# Reshaping a nanobody against the VAMP7A longin domain

Our target is the longin domain of vesicle-associated membrane protein 7A from Dictyostelium discoideum.

Target sequence: ILYACVSYKGVCLVEHKIANGNFIDLARRLITKIPPTSKKIYTSENHNFHYISENDLAFLCLCHEKLGVQIPSEFLSDIRQQFIRSYGQSFSQNSPTATYDPFIRVL

Starting nanobody, numbered sequentially along its chain: QVQLQESGGGLVQAGGSLRLSCTTSGFTSDIDEISWFRQAPGEEREFVGAIYWSSGSPYYADSVKGRFTISRDNAKNTFYLQMNSLKTEDTAVYYCAAFVIYEEENSPRLYWGQGTQVTVSS

In silico complex, binder last:
């Protein structure tokens, strides 16, 4: 997993990346386009963008296409479950900076 | 060939204004948005603002809101970034980019210009 993000209503709450690059910028733009409830895989230039969303809470990861679909799908399901357990009643798009930074260790 | 080209960069004193241009060509699909980014030396590239292609509605990063304005010409192939009340921290290479989603292939793309230098002196 090269990059992961949790967003709410198109605003990134917390993210983690292993590398910099144009695909990271593309992932950050794509987050703003995620429907309120959706599940999709985008492919661009040997990279896959996997996301799931429900009630405007979205989880996206970027990986090389050779990783396949199973590992990213299980990763998104796992981080979603953990995020909701940790913050399910207390998150917003206007939270103070670094509010969700403890979740970086899960990403 | 998809191309974006920035122009209008230069040296300006703090408090001054500068207008950047971005010319687009070679697109075979509808563009979702045209955006501006900037990158200072040793820093990650930062989103500045964007304009939706179809509606012409702009939006901005908090750091530039109220100071920068994005617009387009009537031909819709040239986009502008008007920068007012410039600060030394606005010094960076500025890039325009086009975000395109090829829906039949589920393939998002960002197309980048070459960049134009903006230097704000105190």
């Amino acid at each position: 997993i090269l990059y992961a993000c949790v967003s709410y209503k198109g605003v990134c709450l917390v993210e983690h990346k292993i590398a910099n690059g144009n695909f990271i910028d593309l992932a950050r733009r794509l987050i703003t386009k995620i429907p309120p409830t959706s599940k999709k895989i985008y492919t661009s230039e040997n990279h896959n963008f996997h996301y799931i969303s429900e009630n405007d809470l979205a989880f996206l990861c970027l990986c090389h296409e050779k990783l396949g679909v199973q590992i990213p799908s299980e990763f998104l399901s796992d981080i979603r479950q953990q995020f909701i357990r940790s913050y399910g009643q207390s998150f917003s798009q206007n939270s103070p900076t670094a509010t969700y930074d403890p979740f970086i260790r899960v990403l | 060939q998809v191309q974006l080209q920035e122009s209008g960069g230069g040296l300006v004193q703090a408090g001054g204004s500068l207008r950047l241009s971005c010319t687009t060509s070679g697109f075979t699909s509808d563009i979702d948005e045209i955006s501006w980014f900037r990158q200072a030396p040793g820093e990650e590239r930062e989103f500045v603002g964007a304009i939706y292609w179809s509606s012409g509605s702009p939006y901005y990063a908090d750091s530039v809101k109220g100071r920068f304005t994005i617009s387009r010409d009537n031909a819709k192939n040239t986009f502008y970034l008007q920068m007012n009340s410039l600060k030394t921290e606005d010094t960076a290479v500025y890039y325009c980019a086009a975000f395109v989603i090829y829906e039949e292939e589920n393939s998002p793309r960002l197309y980048w210009g070459q960049g134009t230098q903006v230097t704000v002196s105190s």

Every structure here is computed rather than measured, and every verdict on binding is a prediction drawn from the modelled interface.

## 1. Y59→Q

We begin in the binder's CDR2 with Y59→Q, and predicted binding is stronger. Glutamine hydrogen-bonds to target R29 just as tyrosine did, so that contact does not explain the gain. This variant becomes the parent, the design we build on and compare against.

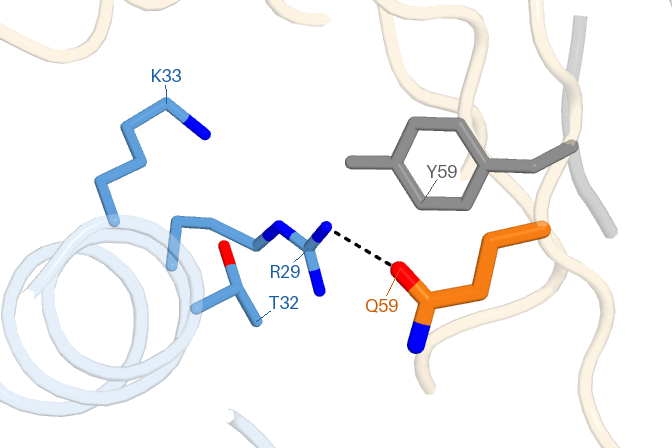
Y59→Q beside target R29, T32 and K33, with the old side chain gray, the new one orange and target residues blue. Each close-up shows one of several predicted models, with close polar atoms joined by dashes; some don't hold up in repeat predictions, and the text doesn't count them.

## 2. Y52→Q + F99→D

With Y52→Q + F99→D, computed binding drops sharply, and the nanobody has no reliable placement. Binder Y52 only grazes the target, whereas F99 in CDR3 lies against the target helix at L26, R29, L30 and K33. A carboxylate probably sits poorly beside those leucines, though we cannot separate the two mutations.

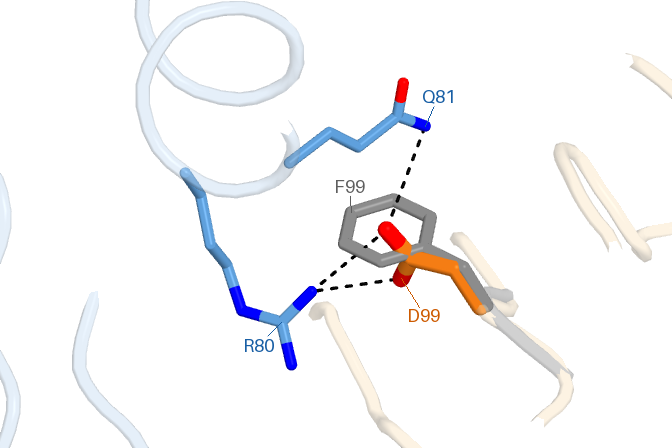
F99→D near target R80 and Q81, with the parent overlaid on the new pose.

## 3. R109→Y

R109→Y leaves predicted binding essentially level. This CDR3 position trades a salt bridge with target E45 for packing against it, while binder E103 picks up a salt bridge to target K40. The charge at 109 seems dispensable, but we keep the parent.

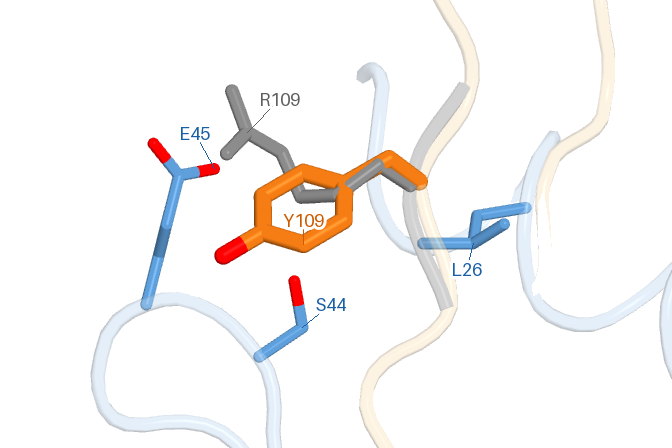
R109→Y with target L26, S44 and E45.

## 4. N106→F + L110→N

Next, N106→F + L110→N comes out far behind in the prediction, without a trustworthy pose. In the parent, N106 hydrogen-bonds to target K40 and the backbone of I41 and T43, while L110 rests on target D25 and L26. Swapping polar and greasy character may spoil either CDR3 site.

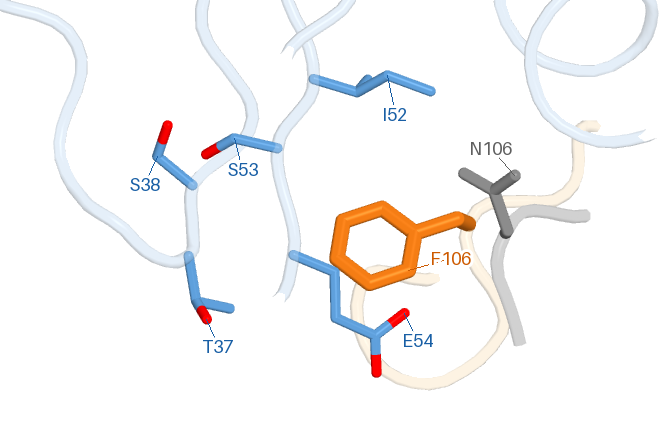
N106→F near target T37, S38 and I52, with the parent superimposed on the new pose.

## 5. Q59→Y + F99→V + P108→Q

The combination Q59→Y + F99→V + P108→Q scores far below the parent, and its docking is uncertain. The parent's P108, in CDR3, nestles against target L26, Y42 and F49, where helix meets sheet. Putting an amide there while shrinking binder F99 plausibly sacrifices too much nonpolar contact.

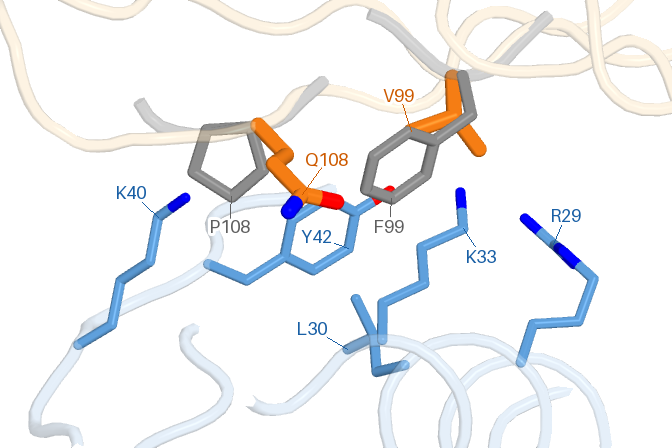
P108→Q + F99→V near target L30, K33 and Y42, with the parent laid over the new pose.

## 6. E33→Y + P108→S

Under E33→Y + P108→S, the modelled interface deteriorates badly, leaving no dependable arrangement. Binder E33 in CDR1 normally forms salt bridges with target R29 and K33. Tyrosine lacks that charge, and serine offers less nonpolar surface than proline, so both may contribute.

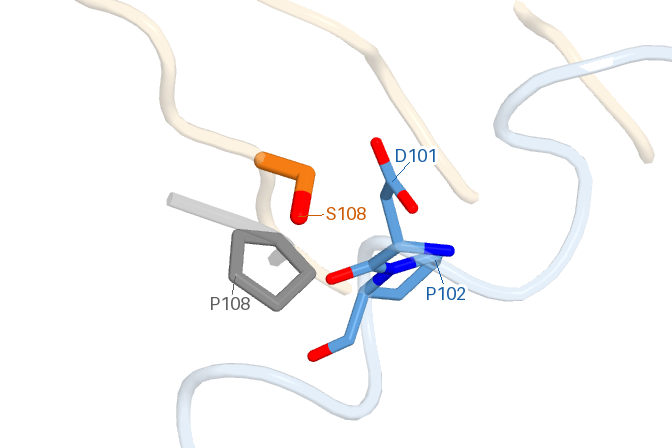
P108→S near target D101 and P102, with the parent overlaid on the new pose.

## 7. A50→R + S107→R

Now take A50→R + S107→R: predicted binding is much weaker. In CDR2, the new R50 presses against target R29, where alanine hardly reached, and the like charges probably repel. Meanwhile, binder position 107 loses serine's hydrogen bond to the backbone of target T43.

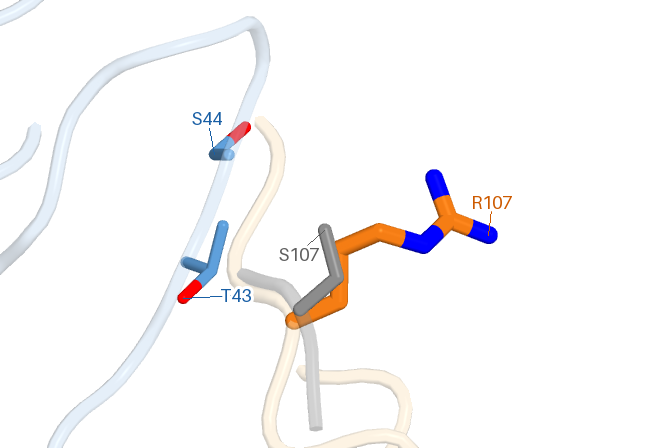
S107→R beside target T43 and S44.

## 8. E33→A + N106→G

E33→A + N106→G sends computed binding steeply down, and no convincing complex emerges. These mutations remove an acid that pairs with target R29 and K33 and an amide that bonds to target K40, presumably loosening the grip on both helix and strand.

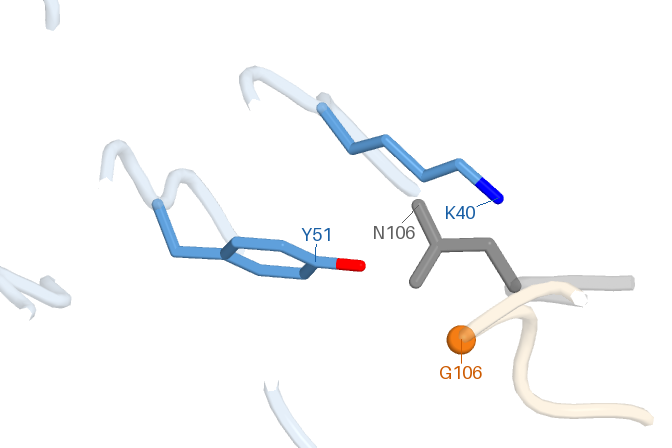
N106→G near target K40 and Y51, with the parent superimposed on the new pose.

## 9. V100→A + P108→V + R109→P

With V100→A + P108→V + R109→P, the variant falls far behind in the prediction and cannot be placed with confidence. Binder V100 has no lasting target contact to lose. Proline at 109 cannot form the salt bridge to target E45, and moving a proline along CDR3 may distort the loop, but that is conjecture.

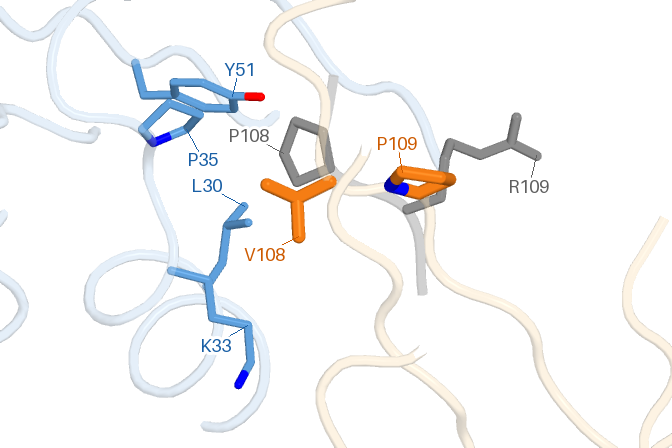
P108→V + R109→P near target L30, K33 and Y51, with the parent laid over the new pose.

## 10. Q59→Y + P108→I + R109→Y

For Q59→Y + P108→I + R109→Y, the modelled interface improves. Binder I108 keeps proline's contacts with target L26, Y42 and F49 and also reaches L30. It adds a backbone hydrogen bond with target T43, plausibly using the backbone NH that proline lacks.

The restored Y59 bonds to target R29, and Y109 leans on target E45. Neither tyrosine shows an advantage in our earlier single mutations, which points toward isoleucine without isolating it. All three mutations carry forward into the new parent.

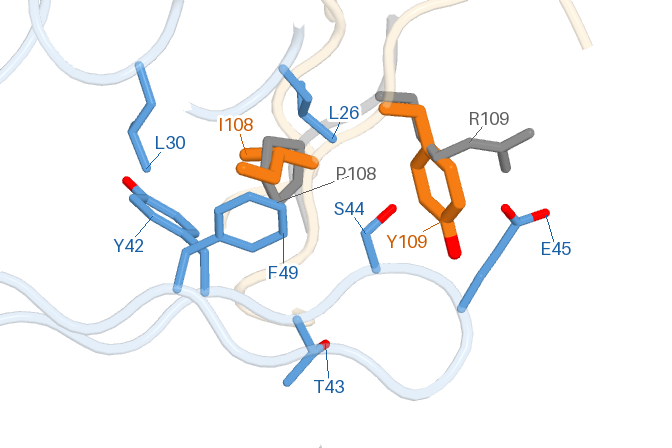
P108→I + R109→Y with target L26, L30, Y42, T43, E45 and F49.

## 11. I108→S + Y109→R

Predicted binding is weaker with I108→S + Y109→R. Serine retains the backbone hydrogen bonds to target T43 and S44 but gives up the hydrophobic packing, while R109 regains its salt bridge to target E45. Since arginine and tyrosine come out alike in variant 3, the lost packing is the likelier cause.

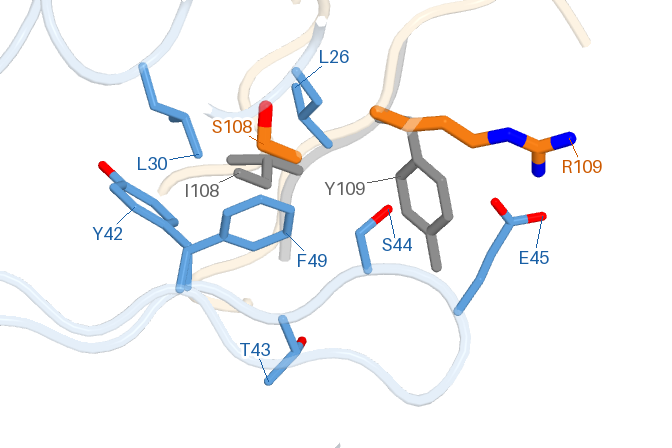
I108→S + Y109→R with target L26, L30, Y42, E45 and F49.

## 12. E33→Q + N106→W

E33→Q + N106→W scores far below the parent, with no credible binding geometry. Glutamine keeps glutamate's shape but not its charge toward target R29 and K33, and tryptophan puts bulk where a small amide meets target K40. Either could be responsible.

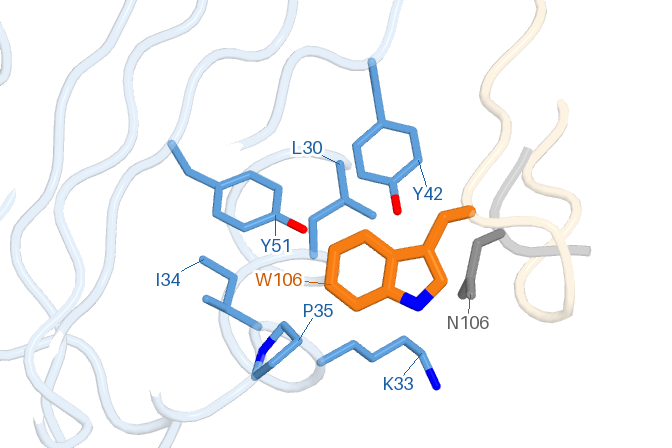
N106→W near target L30, K33 and Y42, with the parent overlaid on the new pose.

## 13. I108→N

On its own, I108→N makes computed binding go down a long way. Asparagine is similar in size and preserves the backbone bonds to target T43 and S44, yet loses contact with L30 and F49. Here we can attribute the effect to one side chain, and infer that this patch prefers a nonpolar partner.

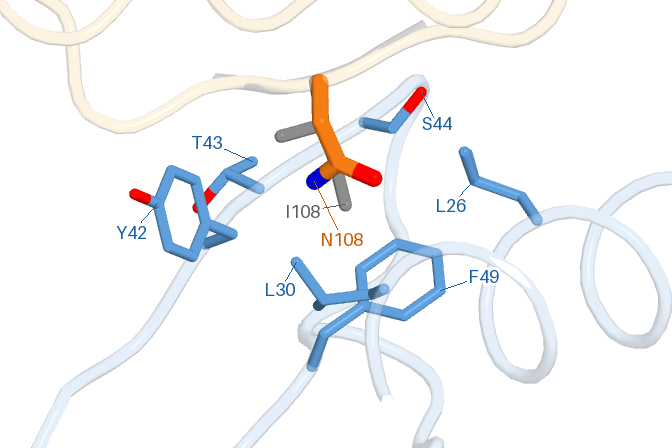
I108→N among target L26, L30, Y42 and F49.

## 14. E105→R + I108→F + Y109→R

The modelled interface deteriorates greatly with E105→R + I108→F + Y109→R. Phenylalanine still touches the hydrophobic patch, R109 pairs with target E45, and R105 finds no steady partner. However, binder F37 loses its packing on target R29, and binder R45 its salt bridge to target D25. The larger ring may shift the nanobody, though the charge reversal at 105 could also matter.

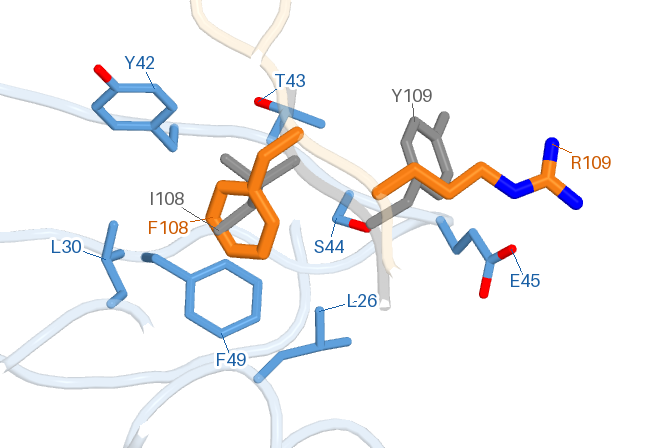
I108→F + Y109→R with target L26, L30, Y42, E45 and F49.

## 15. F99→E + I108→L

F99→E + I108→L comes out behind in the prediction. Leucine reproduces isoleucine's contacts. Glutamate gains salt bridges to target R29 and K33 but abandons L26 and L30. The new charge pairs apparently cannot repay the lost packing, or leucine's shape fits less well.

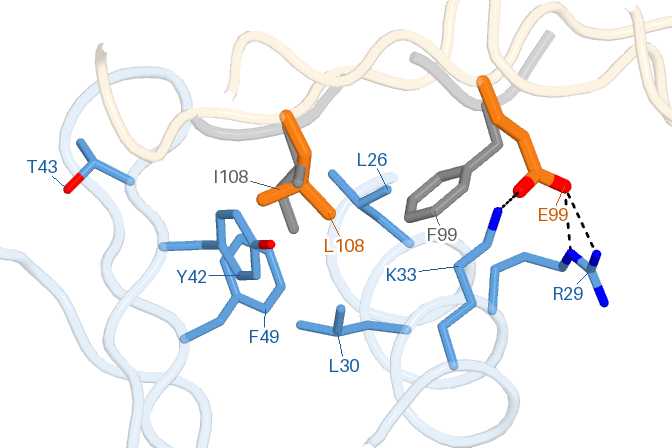
I108→L + F99→E with target L26, R29, L30, K33 and Y42.

## 16. D32→W + L110→M

With D32→W + L110→M, predicted binding is slightly weaker. Tryptophan in CDR1 still lies against target K33, but that lysine loses its salt bridges to binder positions 32 and 33. Methionine keeps target L26 and exchanges D25 for R29. The missing charge pairs may account for the small cost.

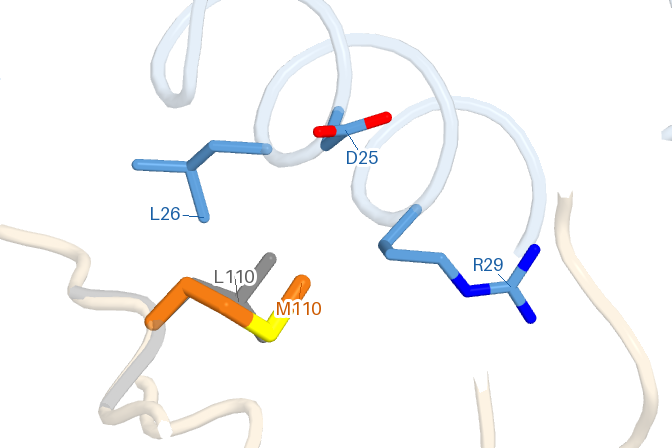
L110→M beside target D25, L26 and R29.

## 17. V100→A + S107→K

Computed binding goes up slightly with V100→A + S107→K. Binder position 100 has no persistent target contact before or after, and 107 merely brushes target Y42 and T43 either way. The contacts do not explain the gain, but both mutations pass into the parent.

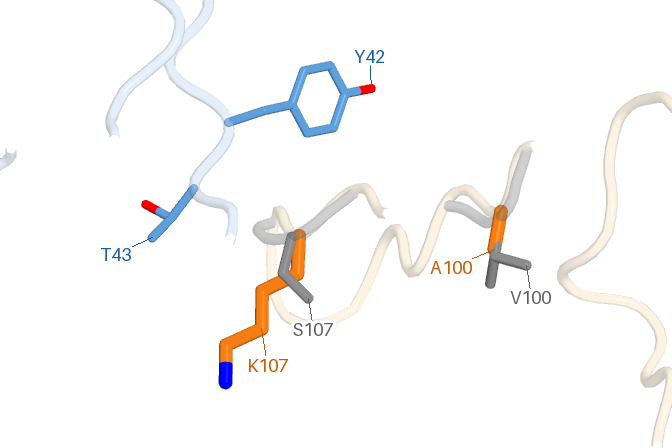
S107→K + V100→A with target Y42 and T43.

## 18. Y59→D + F99→V + N106→H

Y59→D + F99→V + N106→H roughly ties with the parent in the prediction. Aspartate loses the hydrogen bond to target R29, though binder Y52 now supplies one, perhaps compensating. Valine keeps phenylalanine's partners except target L30. Histidine loses the bond to target K40 but retains backbone pairing with T43. The parent stays.

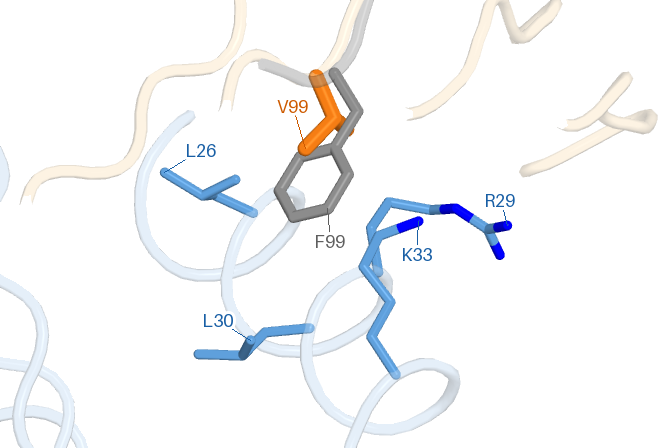
F99→V against target L26, R29, L30 and K33.

## What this target asks of a binder

Our best design is variant 17, carrying V100→A + S107→K + P108→I + R109→Y relative to the start. Its predicted binding is far stronger than the starting nanobody's, and its interface is modelled with confidence.

Final sequence: QVQLQESGGGLVQAGGSLRLSCTTSGFTSDIDEISWFRQAPGEEREFVGAIYWSSGSPYYADSVKGRFTISRDNAKNTFYLQMNSLKTEDTAVYYCAAFAIYEEENKIYLYWGQGTQVTVSS

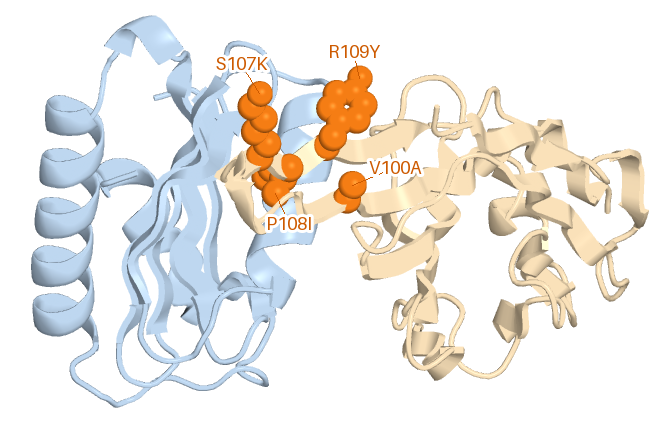
The final complex, with the target pale blue, the binder pale orange and side chains that differ from the start as orange spheres.

So what should we take away? The predictions favor a medium-sized aliphatic side chain at binder 108, with isoleucine covering target L26, L30, Y42 and F49 while the CDR3 backbone pairs with target T43. Beside it, they favor nonpolar residues at binder 99 and 110 against the helix, although 99 need not always be aromatic.

Around that core, the favored designs match charges: binder D32 and E33 face the basic patch of target R29 and K33, and binder E103 meets target K40. Framework E44 and R45 pair with target K17 and D25, and framework F37, F47 and W112 line the helix, all untested by mutation. Binder 59 accepts tyrosine or glutamine, and 109 tyrosine or arginine.

The clearest thing to avoid is a polar side chain at binder 108. More tentatively, because these mutations come in combinations, the predictions disfavor an aromatic ring at 108 or a bulky one at 106, an acid at 99, proline at 109, loss of the acid at 33, and a positive charge crowded against target R29.